The target was an archaeal zinc-binding protein.

Target sequence: MDEKKKCSCSSSDVRVVACSGACNVGQIANQAAVDLSKEDVAGFFCLAAVAAHIEAMVKSAREAGMMISIDGCPVQCAAKTLQHLEIEPAIQIIVTELGIEKTQDLSIDQDVCSKVVEQVKEELAA

Starting binder sequence: GEEERSRELGRQGLALLFEAMRNGGSPEEIEEFVRVVEQLRERQQQLIYRVTRFIAKNNPRYAAVARRLLPRVEAAMARRAQ

The predicted pose of the binder on its target:
Amino acid sequence: MDEKKKCSCSSSDVRVVACSGACNVGQIANQAAVDLSKEDVAGFFCLAAVAAHIEAMVKSAREAGMMISIDGCPVQCAAKTLQHLEIEPAIQIIVTELGIEKTQDLSIDQDVCSKVVEQVKEELAA
Amino acid sequence: GEEERSRELGRQGLALLFEAMRNGGSPEEIEEFVRVVEQLRERQQQLIYRVTRFIAKNNPRYAAVARRLLPRVEAAMARRAQ
Repeated sequence: MDEKKKCSCSSSDVRVVACSGACNVGQIANQAAVDLSKEDVAGFFCLAAVAAHIEAMVKSAREAGMMISIDGCPVQCAAKTLQHLEIEPAIQIIVTELGIEKTQDLSIDQDVCSKVVEQVKEELAA
Repeated sequence: GEEERSRELGRQGLALLFEAMRNGGSPEEIEEFVRVVEQLRERQQQLIYRVTRFIAKNNPRYAAVARRLLPRVEAAMARRAQ
């Protein structure tokens, strides 16, 4: 007998946005957000829709329990996009601040993505 | 180990926070939330506080319940400082 039961702390409560990723650290940020969503830790939310002021998406973002931003570098495009709409991310991750070097290589090292994912989990549980 | 148990407790704290908000914050839900929050590490308590305060101020869906929870979170944090 199988019961389908949604987690009470699900992707609709905790959401994550990531920067667009024109470099390795941006691609890592985006992949980490994807990975968090696959693990049902945080729901991957469309940053582009927020930046474009799509009303239903902005409303949905405001109604989330909390927002996580993952940016590749200190420019913090994802965090600043949310903050422009008066949505303060409860957790702000900058990939280069985890010791990951910015390069123009768009290849993604999954071990590095896992490091970012674990940092988010640590912030959520620490 | 102990690190994994601390992470699980932190996840419980957030889950109970959002569950109380969705369900309207029954007395039983609030007390369970508070018991978990009292056992969290200081950094986790501060995360819960920031989230609860932000929701109370800015989240139109859950603000009323968050305002009821906020003093309980503050009390748990104050007990640690003693």

All structures and binding effects described here were predicted by computation rather than measured.

The first mutant carried Phe54→Gln, which the model said strengthened the interface. On the binder's third helix, Phe54 had rested against target Ile87 and Glu88. Glutamine kept that packing and added hydrogen bonds to the backbone of target Glu86 and Glu88, suggesting that this stretch offered polar groups that a phenyl ring could not satisfy. Among other shifts, binder Asn58 also bonded to the backbone of target Glu86. Gln54 was carried forward.

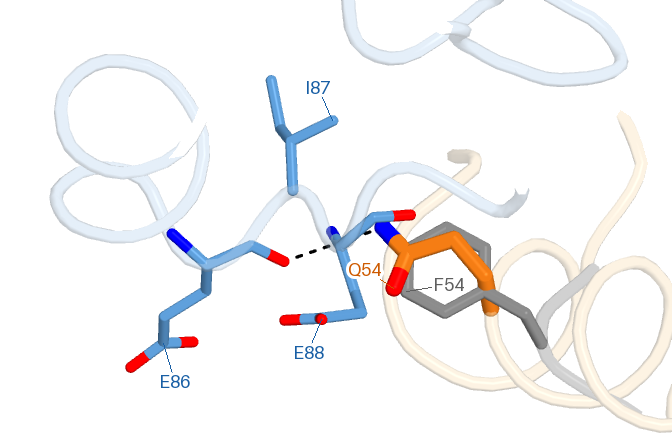
Phe54→Gln is shown with target Glu86, Ile87 and Glu88, with the old side chain in gray, the new one in orange and target residues in blue. These views use one predicted model apiece and draw its polar contacts as dashes; the text counts only contacts that most of the models share.

Under Arg41→Thr, predicted binding was about the same as for the best design so far. Arg41, in a binder loop, had made no stable contact, and threonine only grazed target Ala126. Binder Ala15 gained contact with target Ser8, while binder Gln44 lost its hydrogen bond to target Ala126. The substitution was not kept.

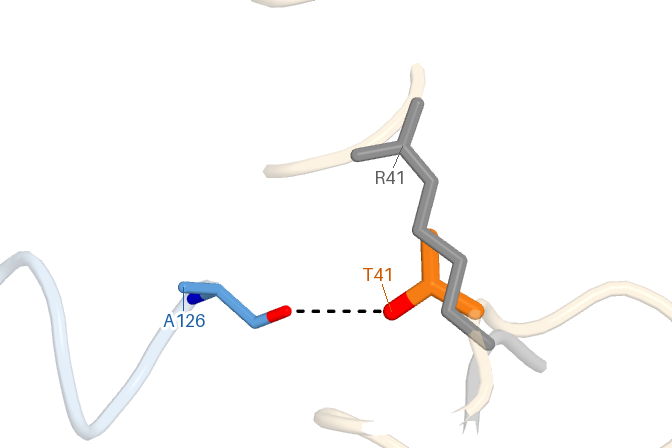
Arg41→Thr is shown with target Ala126.

Gln54→Thr seemed to diminish predicted affinity. The hydrogen bonds to the backbone of target Glu86 and Glu88 disappeared, as did the packing against Ile87, leaving only a glancing contact with Glu88. Threonine is also polar, but its short, branched side chain probably lacked the reach of glutamine. Gln54 stayed.

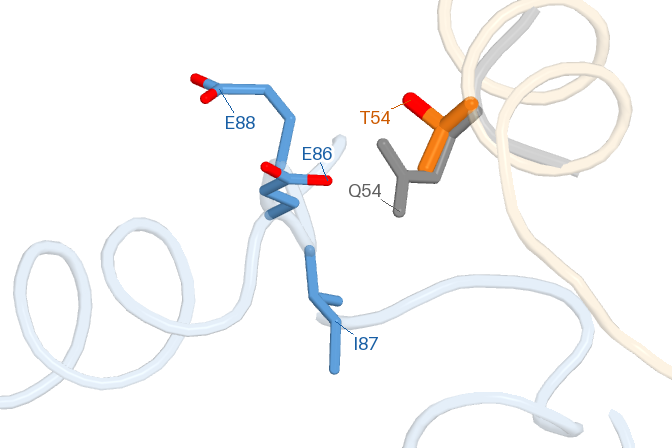
Gln54→Thr is shown with target Glu86, Ile87 and Glu88.

Against the best design so far, the mutant combining Phe18→Trp and Gln54→Leu lost heavily on predicted affinity. Phe18, on the binder's first helix, had covered target Asp13, Val14, Gly65 and Met66. Tryptophan is bulkier, and leucine cannot form glutamine's side-chain hydrogen bonds. However, the mutant could not be placed reliably on the target, and neither substitution could be singled out. Both were dropped.

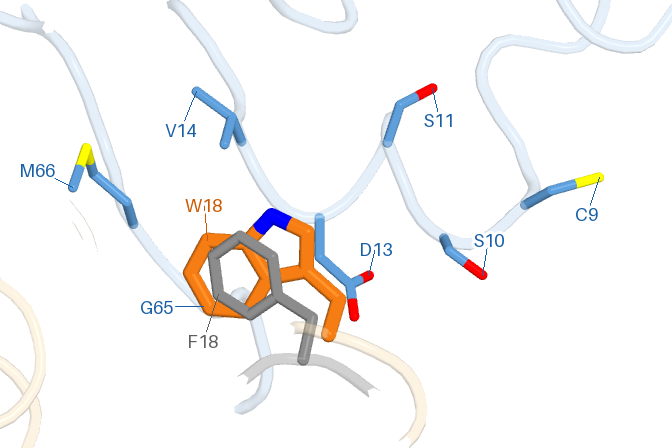
Phe18→Trp is shown with target Cys9, Ser10, Ser11, Asp13, Val14, Gly65 and Met66.

For the Leu47→Ala mutant, computed affinity fell far below that of the best design so far. Leu47, on the binder's third helix, had nestled against target Ala90 and Leu124. No dependable bound arrangement emerged for the mutant, but trimming leucine to a methyl group plausibly removed a hydrophobic anchor. Leucine was retained.

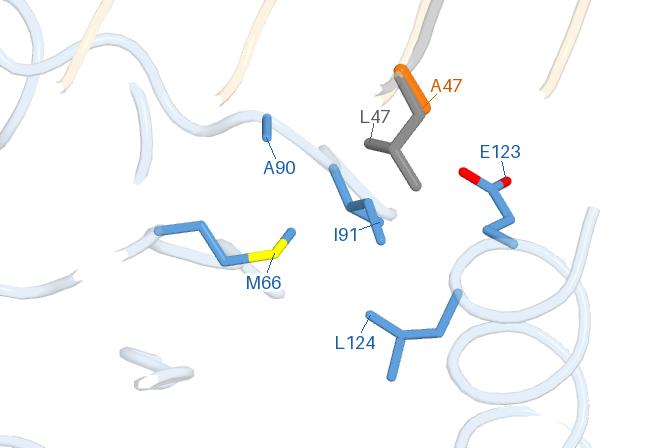
Leu47→Ala, laid onto the earlier design's pose, is shown with target Met66, Ala90, Ile91, Glu123 and Leu124.

The model indicated that Leu14→Phe weakened the interface. Both side chains touched target Met66 from the binder's first helix. Elsewhere, however, binder Leu47 lost contact with target Leu124, and binder Gln44 lost its hydrogen bond to the backbone of target Ala126. The larger ring may have disturbed the seating of the third helix. Leu14 remained.

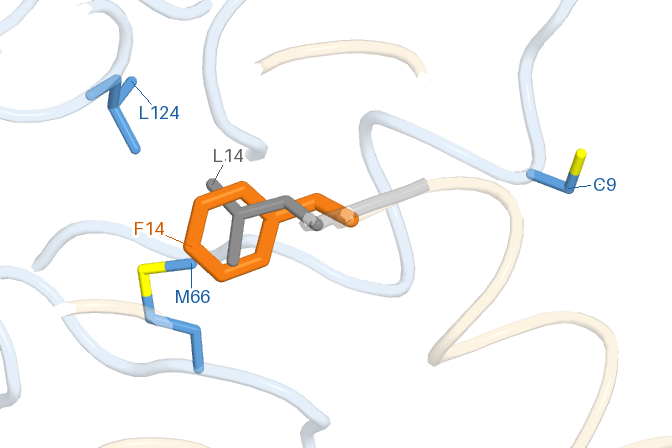
Leu14→Phe is shown with target Cys9, Met66 and Leu124.

Under Gln44→Val, modelled binding was worse. Gln44, on the binder's third helix, had both touched target Ala126 and hydrogen-bonded to its backbone. Valine preserved the packing but had no polar side-chain group to form the bond. A new salt bridge between binder Arg7 and target Glu118 apparently did not compensate, and glutamine was kept.

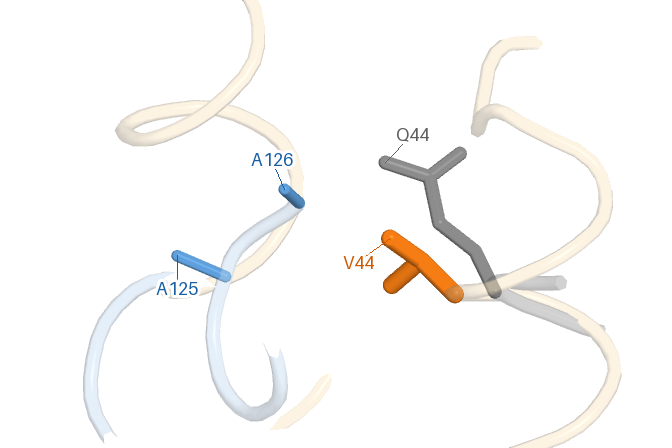
Gln44→Val is shown with target Ala125 and Ala126.

Together, Glu8→Met and Arg11→His seemed to leave predicted affinity intact. Both sites lay on the binder's first helix. Position 8 made no lasting contact with either side chain, while histidine settled against target Ala125, which arginine had only brushed. That closer contact brought no evident benefit to the pair, and neither substitution was adopted.

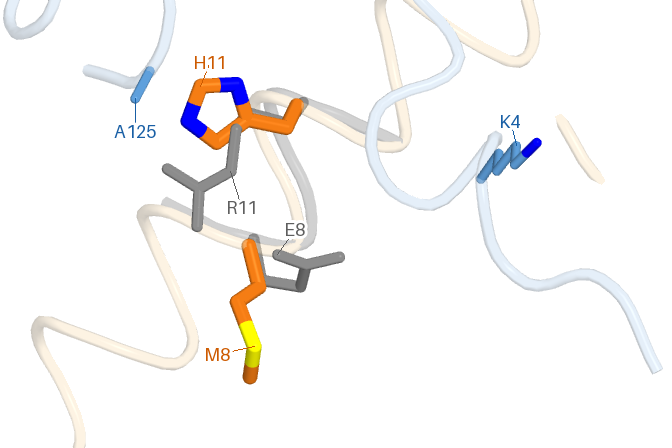
Arg11→His and Glu8→Met are shown with target Lys4 and Ala125.

Against the best design so far, the Arg11→Leu mutant won on predicted affinity. Where arginine had skimmed target Ala125, leucine packed against both Leu124 and Ala125, and binder Ala15 gained contact with target Ser8. An aliphatic side chain probably suited this nonpolar patch of target helix better than a long, charged one. Leu11 was carried forward alongside Gln54.

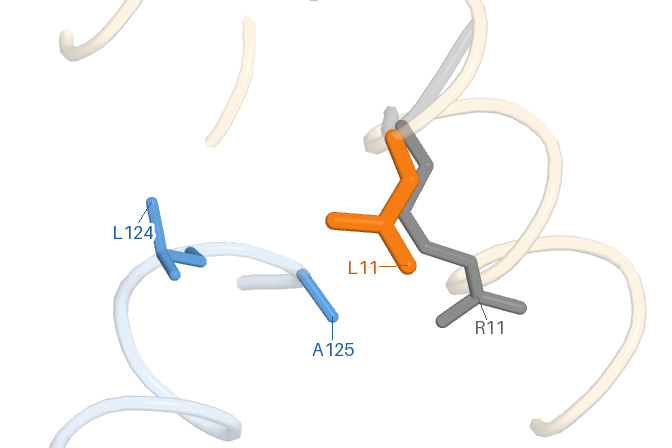
Arg11→Leu is shown with target Leu124 and Ala125.

For the mutant carrying Leu11→Glu and Arg41→Thr, computed affinity fell relative to the best design so far. Glutamate still met target Ala125 but lost Leu124, and binder Ala15 parted from target Ser8. Binder position 41 only grazed target Ala126 before and after. The lost hydrophobic packing offered a possible explanation, although this mutant did not separate the substitutions. Neither was kept.

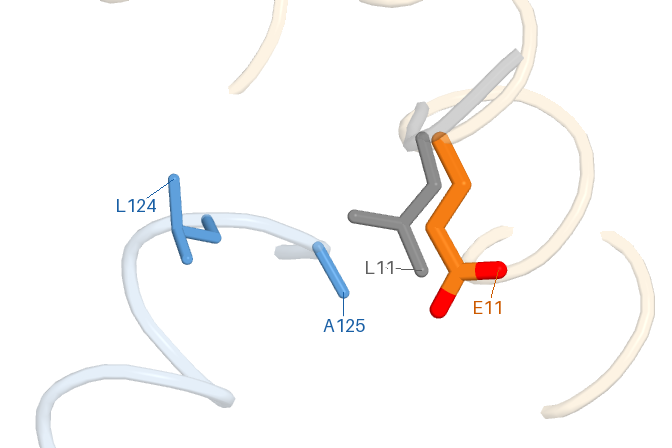
Leu11→Glu is shown with target Leu124 and Ala125.

The model said that Leu11→Glu alone greatly weakened the interface. Leucine's packing against target Leu124 and Ala125 gave way to no stable contact, and binder Ala15 again lost target Ser8. A carboxylate is costly to withdraw from water and probably gained little from this nonpolar patch. The contacts did not reveal how Thr41 might have softened the loss in the preceding mutant. Leu11 stayed.

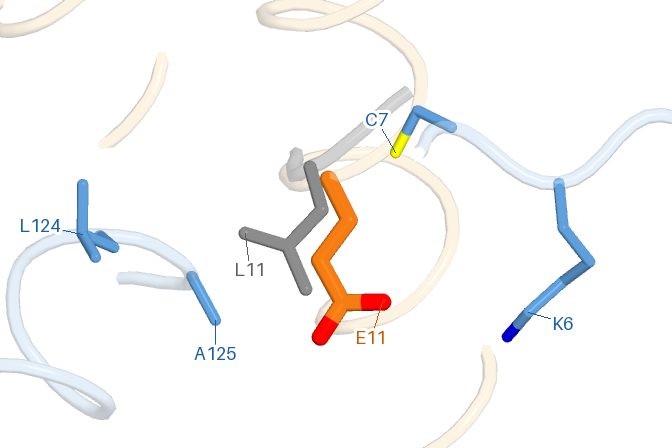
Leu11→Glu is shown with target Lys6, Cys7, Leu124 and Ala125.

Under Leu14→Tyr, predicted binding was far worse. In the best design so far, binder Leu14 lay against target Cys9. Tyrosine instead contacted target Met66 and Leu124, while binder Leu47 lost its own contact with Leu124. Phenylalanine had caused the same loss, suggesting that an aromatic ring at position 14 interfered with the packing of Leu47. Tyrosine was rejected.

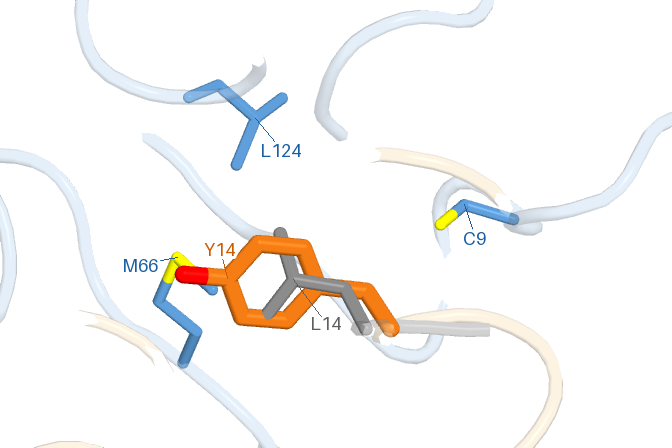
Leu14→Tyr is shown with target Cys9, Met66 and Leu124.

Leu11→Tyr combined with Val51→Tyr seemed to diminish computed affinity sharply. Binder Leu11 had covered target Leu124 and Ala125, and Val51, on the binder's third helix, had abutted target Met66. Large rings may have overfilled these sites, but with no reliable model of the complex, the cause remained uncertain and could not be assigned to either substitution. Both were discarded.

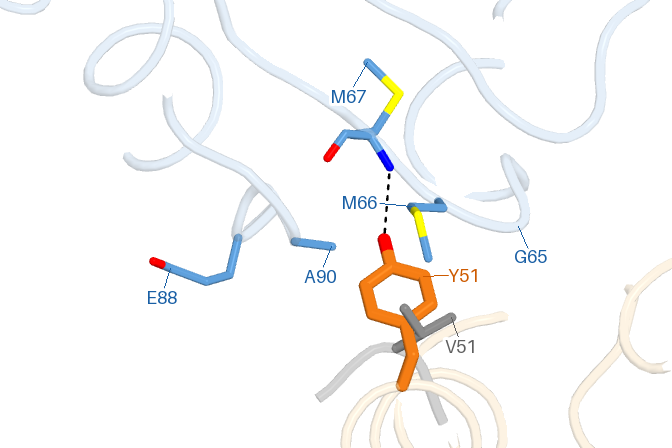
Val51→Tyr is shown with target Gly65, Met66, Met67, Glu88 and Ala90.

Against the best design so far, the single Phe18→Trp mutant lost by a wide margin on predicted affinity. Tryptophan retained contact with target Cys9, Asp13, Gly65 and Met66, but not Val14. Although binder Leu14 gained target Met66, binder Leu11 and Ala15 lost target Leu124 and Ser8, respectively, and binder Asn59 lost a hydrogen bond to the backbone of target Arg62. Such scattered losses suggested that the larger ring shifted the binder. Phe18 was retained.

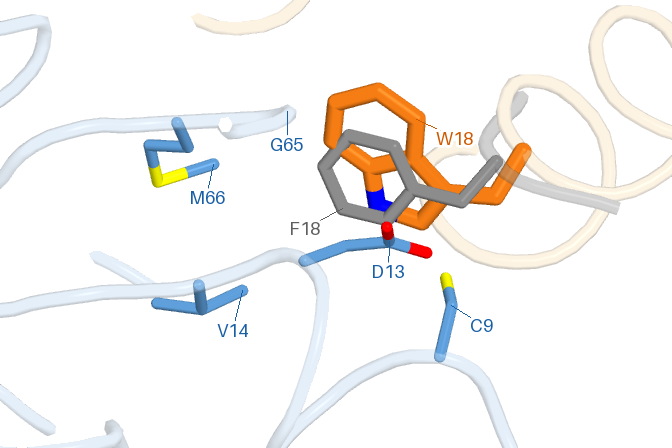
Phe18→Trp is shown with target Cys9, Asp13, Val14, Gly65 and Met66.

For the Ala15→Arg mutant, modelled affinity stayed level with that of the best design so far. Ala15, on the binder's first helix, had touched target Ser8, whereas arginine found no consistent partner. The small contact was apparently dispensable, and the flexible replacement may have turned toward solvent. Alanine remained.

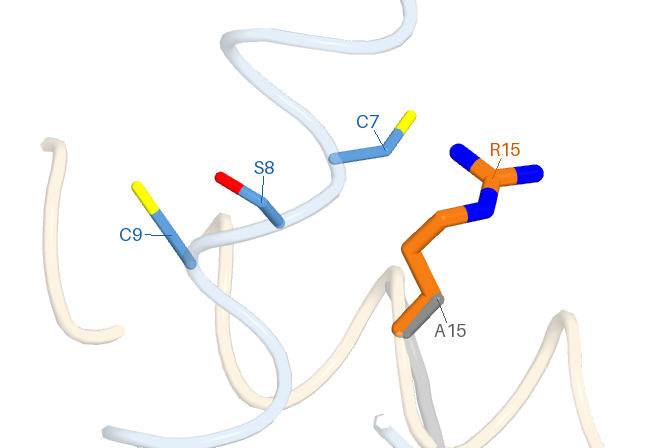
Ala15→Arg is shown with target Cys7, Ser8 and Cys9.

According to the model, Ile55→Asn and Asn58→Val together strengthened the interface. On the binder's third helix, Asn55 kept isoleucine's packing against target Gly65 and added a hydrogen bond to its backbone, which glycine leaves accessible. Val58 made the opposite exchange, replacing a bond to the backbone of target Glu86 with packing against that residue. Binder Tyr62 also gained a hydrogen bond to target Asp13 and contact with Gly65. A better fit to the target's loops may have explained the gain, but neither substitution was tested alone. Both were carried forward.

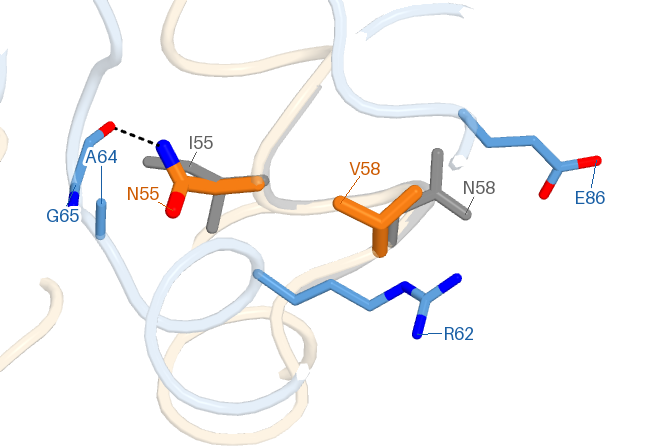
Asn58→Val and Ile55→Asn are shown with target Arg62, Ala64, Gly65 and Glu86.

Under Glu19→Asn, predicted binding was essentially unaffected. Neither side chain engaged the target steadily from this site on the binder's first helix, which probably explained why removing the charge mattered so little. The substitution was not kept.

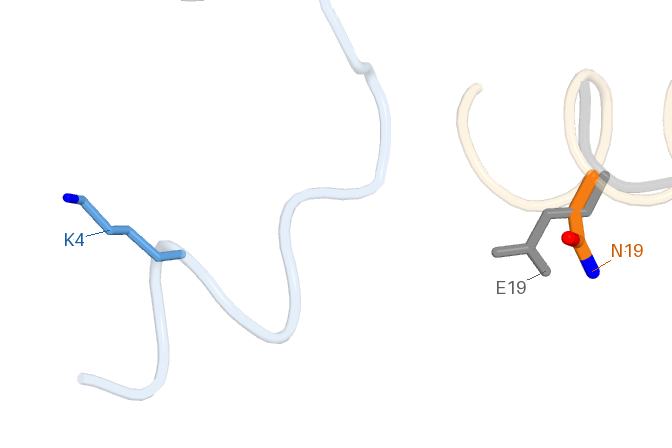
Glu19→Asn is shown with target Lys4.

The best design overall combined Arg11→Leu, Phe54→Gln, Ile55→Asn and Asn58→Val. Its interface was modelled with confidence, and its predicted binding was far better than that of the starting binder.

Final binder sequence: GEEERSRELGLQGLALLFEAMRNGGSPEEIEEFVRVVEQLRERQQQLIYRVTRQNAKVNPRYAAVARRLLPRVEAAMARRAQ

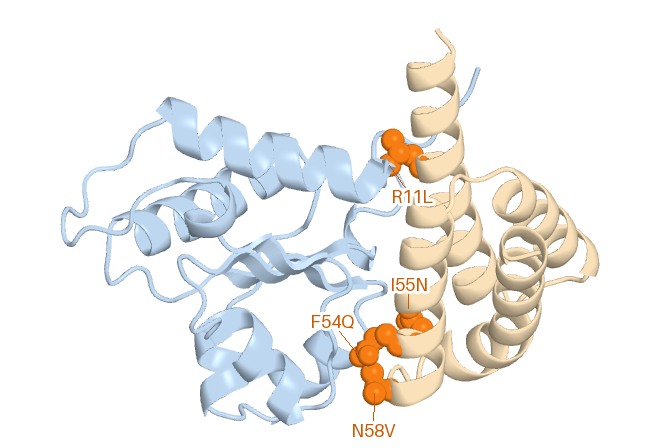
The whole final complex is shown with the target in pale blue, the binder in pale orange and the side chains that differ from the start as orange spheres.

The predictions favored a binder with a closely fitted hydrophobic center. Binder Leu11 and Leu47 covered target Leu124 and its surroundings, while binder Leu14, Phe18, Leu47 and Val51 gathered around target Met66. Size appeared to matter in both directions: leucine was preferred to alanine at position 47 and to aromatic rings at 14, and phenylalanine to tryptophan at 18.

Around that center, the predictions favored polar side chains able to reach the target's backbone. Binder Gln44 served the target's C-terminal end and binder Gln54 the loop at target Glu86 and Glu88, while binder Asn55, tested only with Val58, bonded to target Gly65. Binder Arg22 formed a salt bridge with target Asp13, and binder Arg50 bonded to the backbone of target Ala90, although neither was varied. Substitutions at binder positions 8, 15, 19 and 41 offered no evident gain. The changes to avoid were negative charge at 11, extra bulk at 14 or 18, truncation at 47, and short, branched replacements for the glutamines at 44 and 54.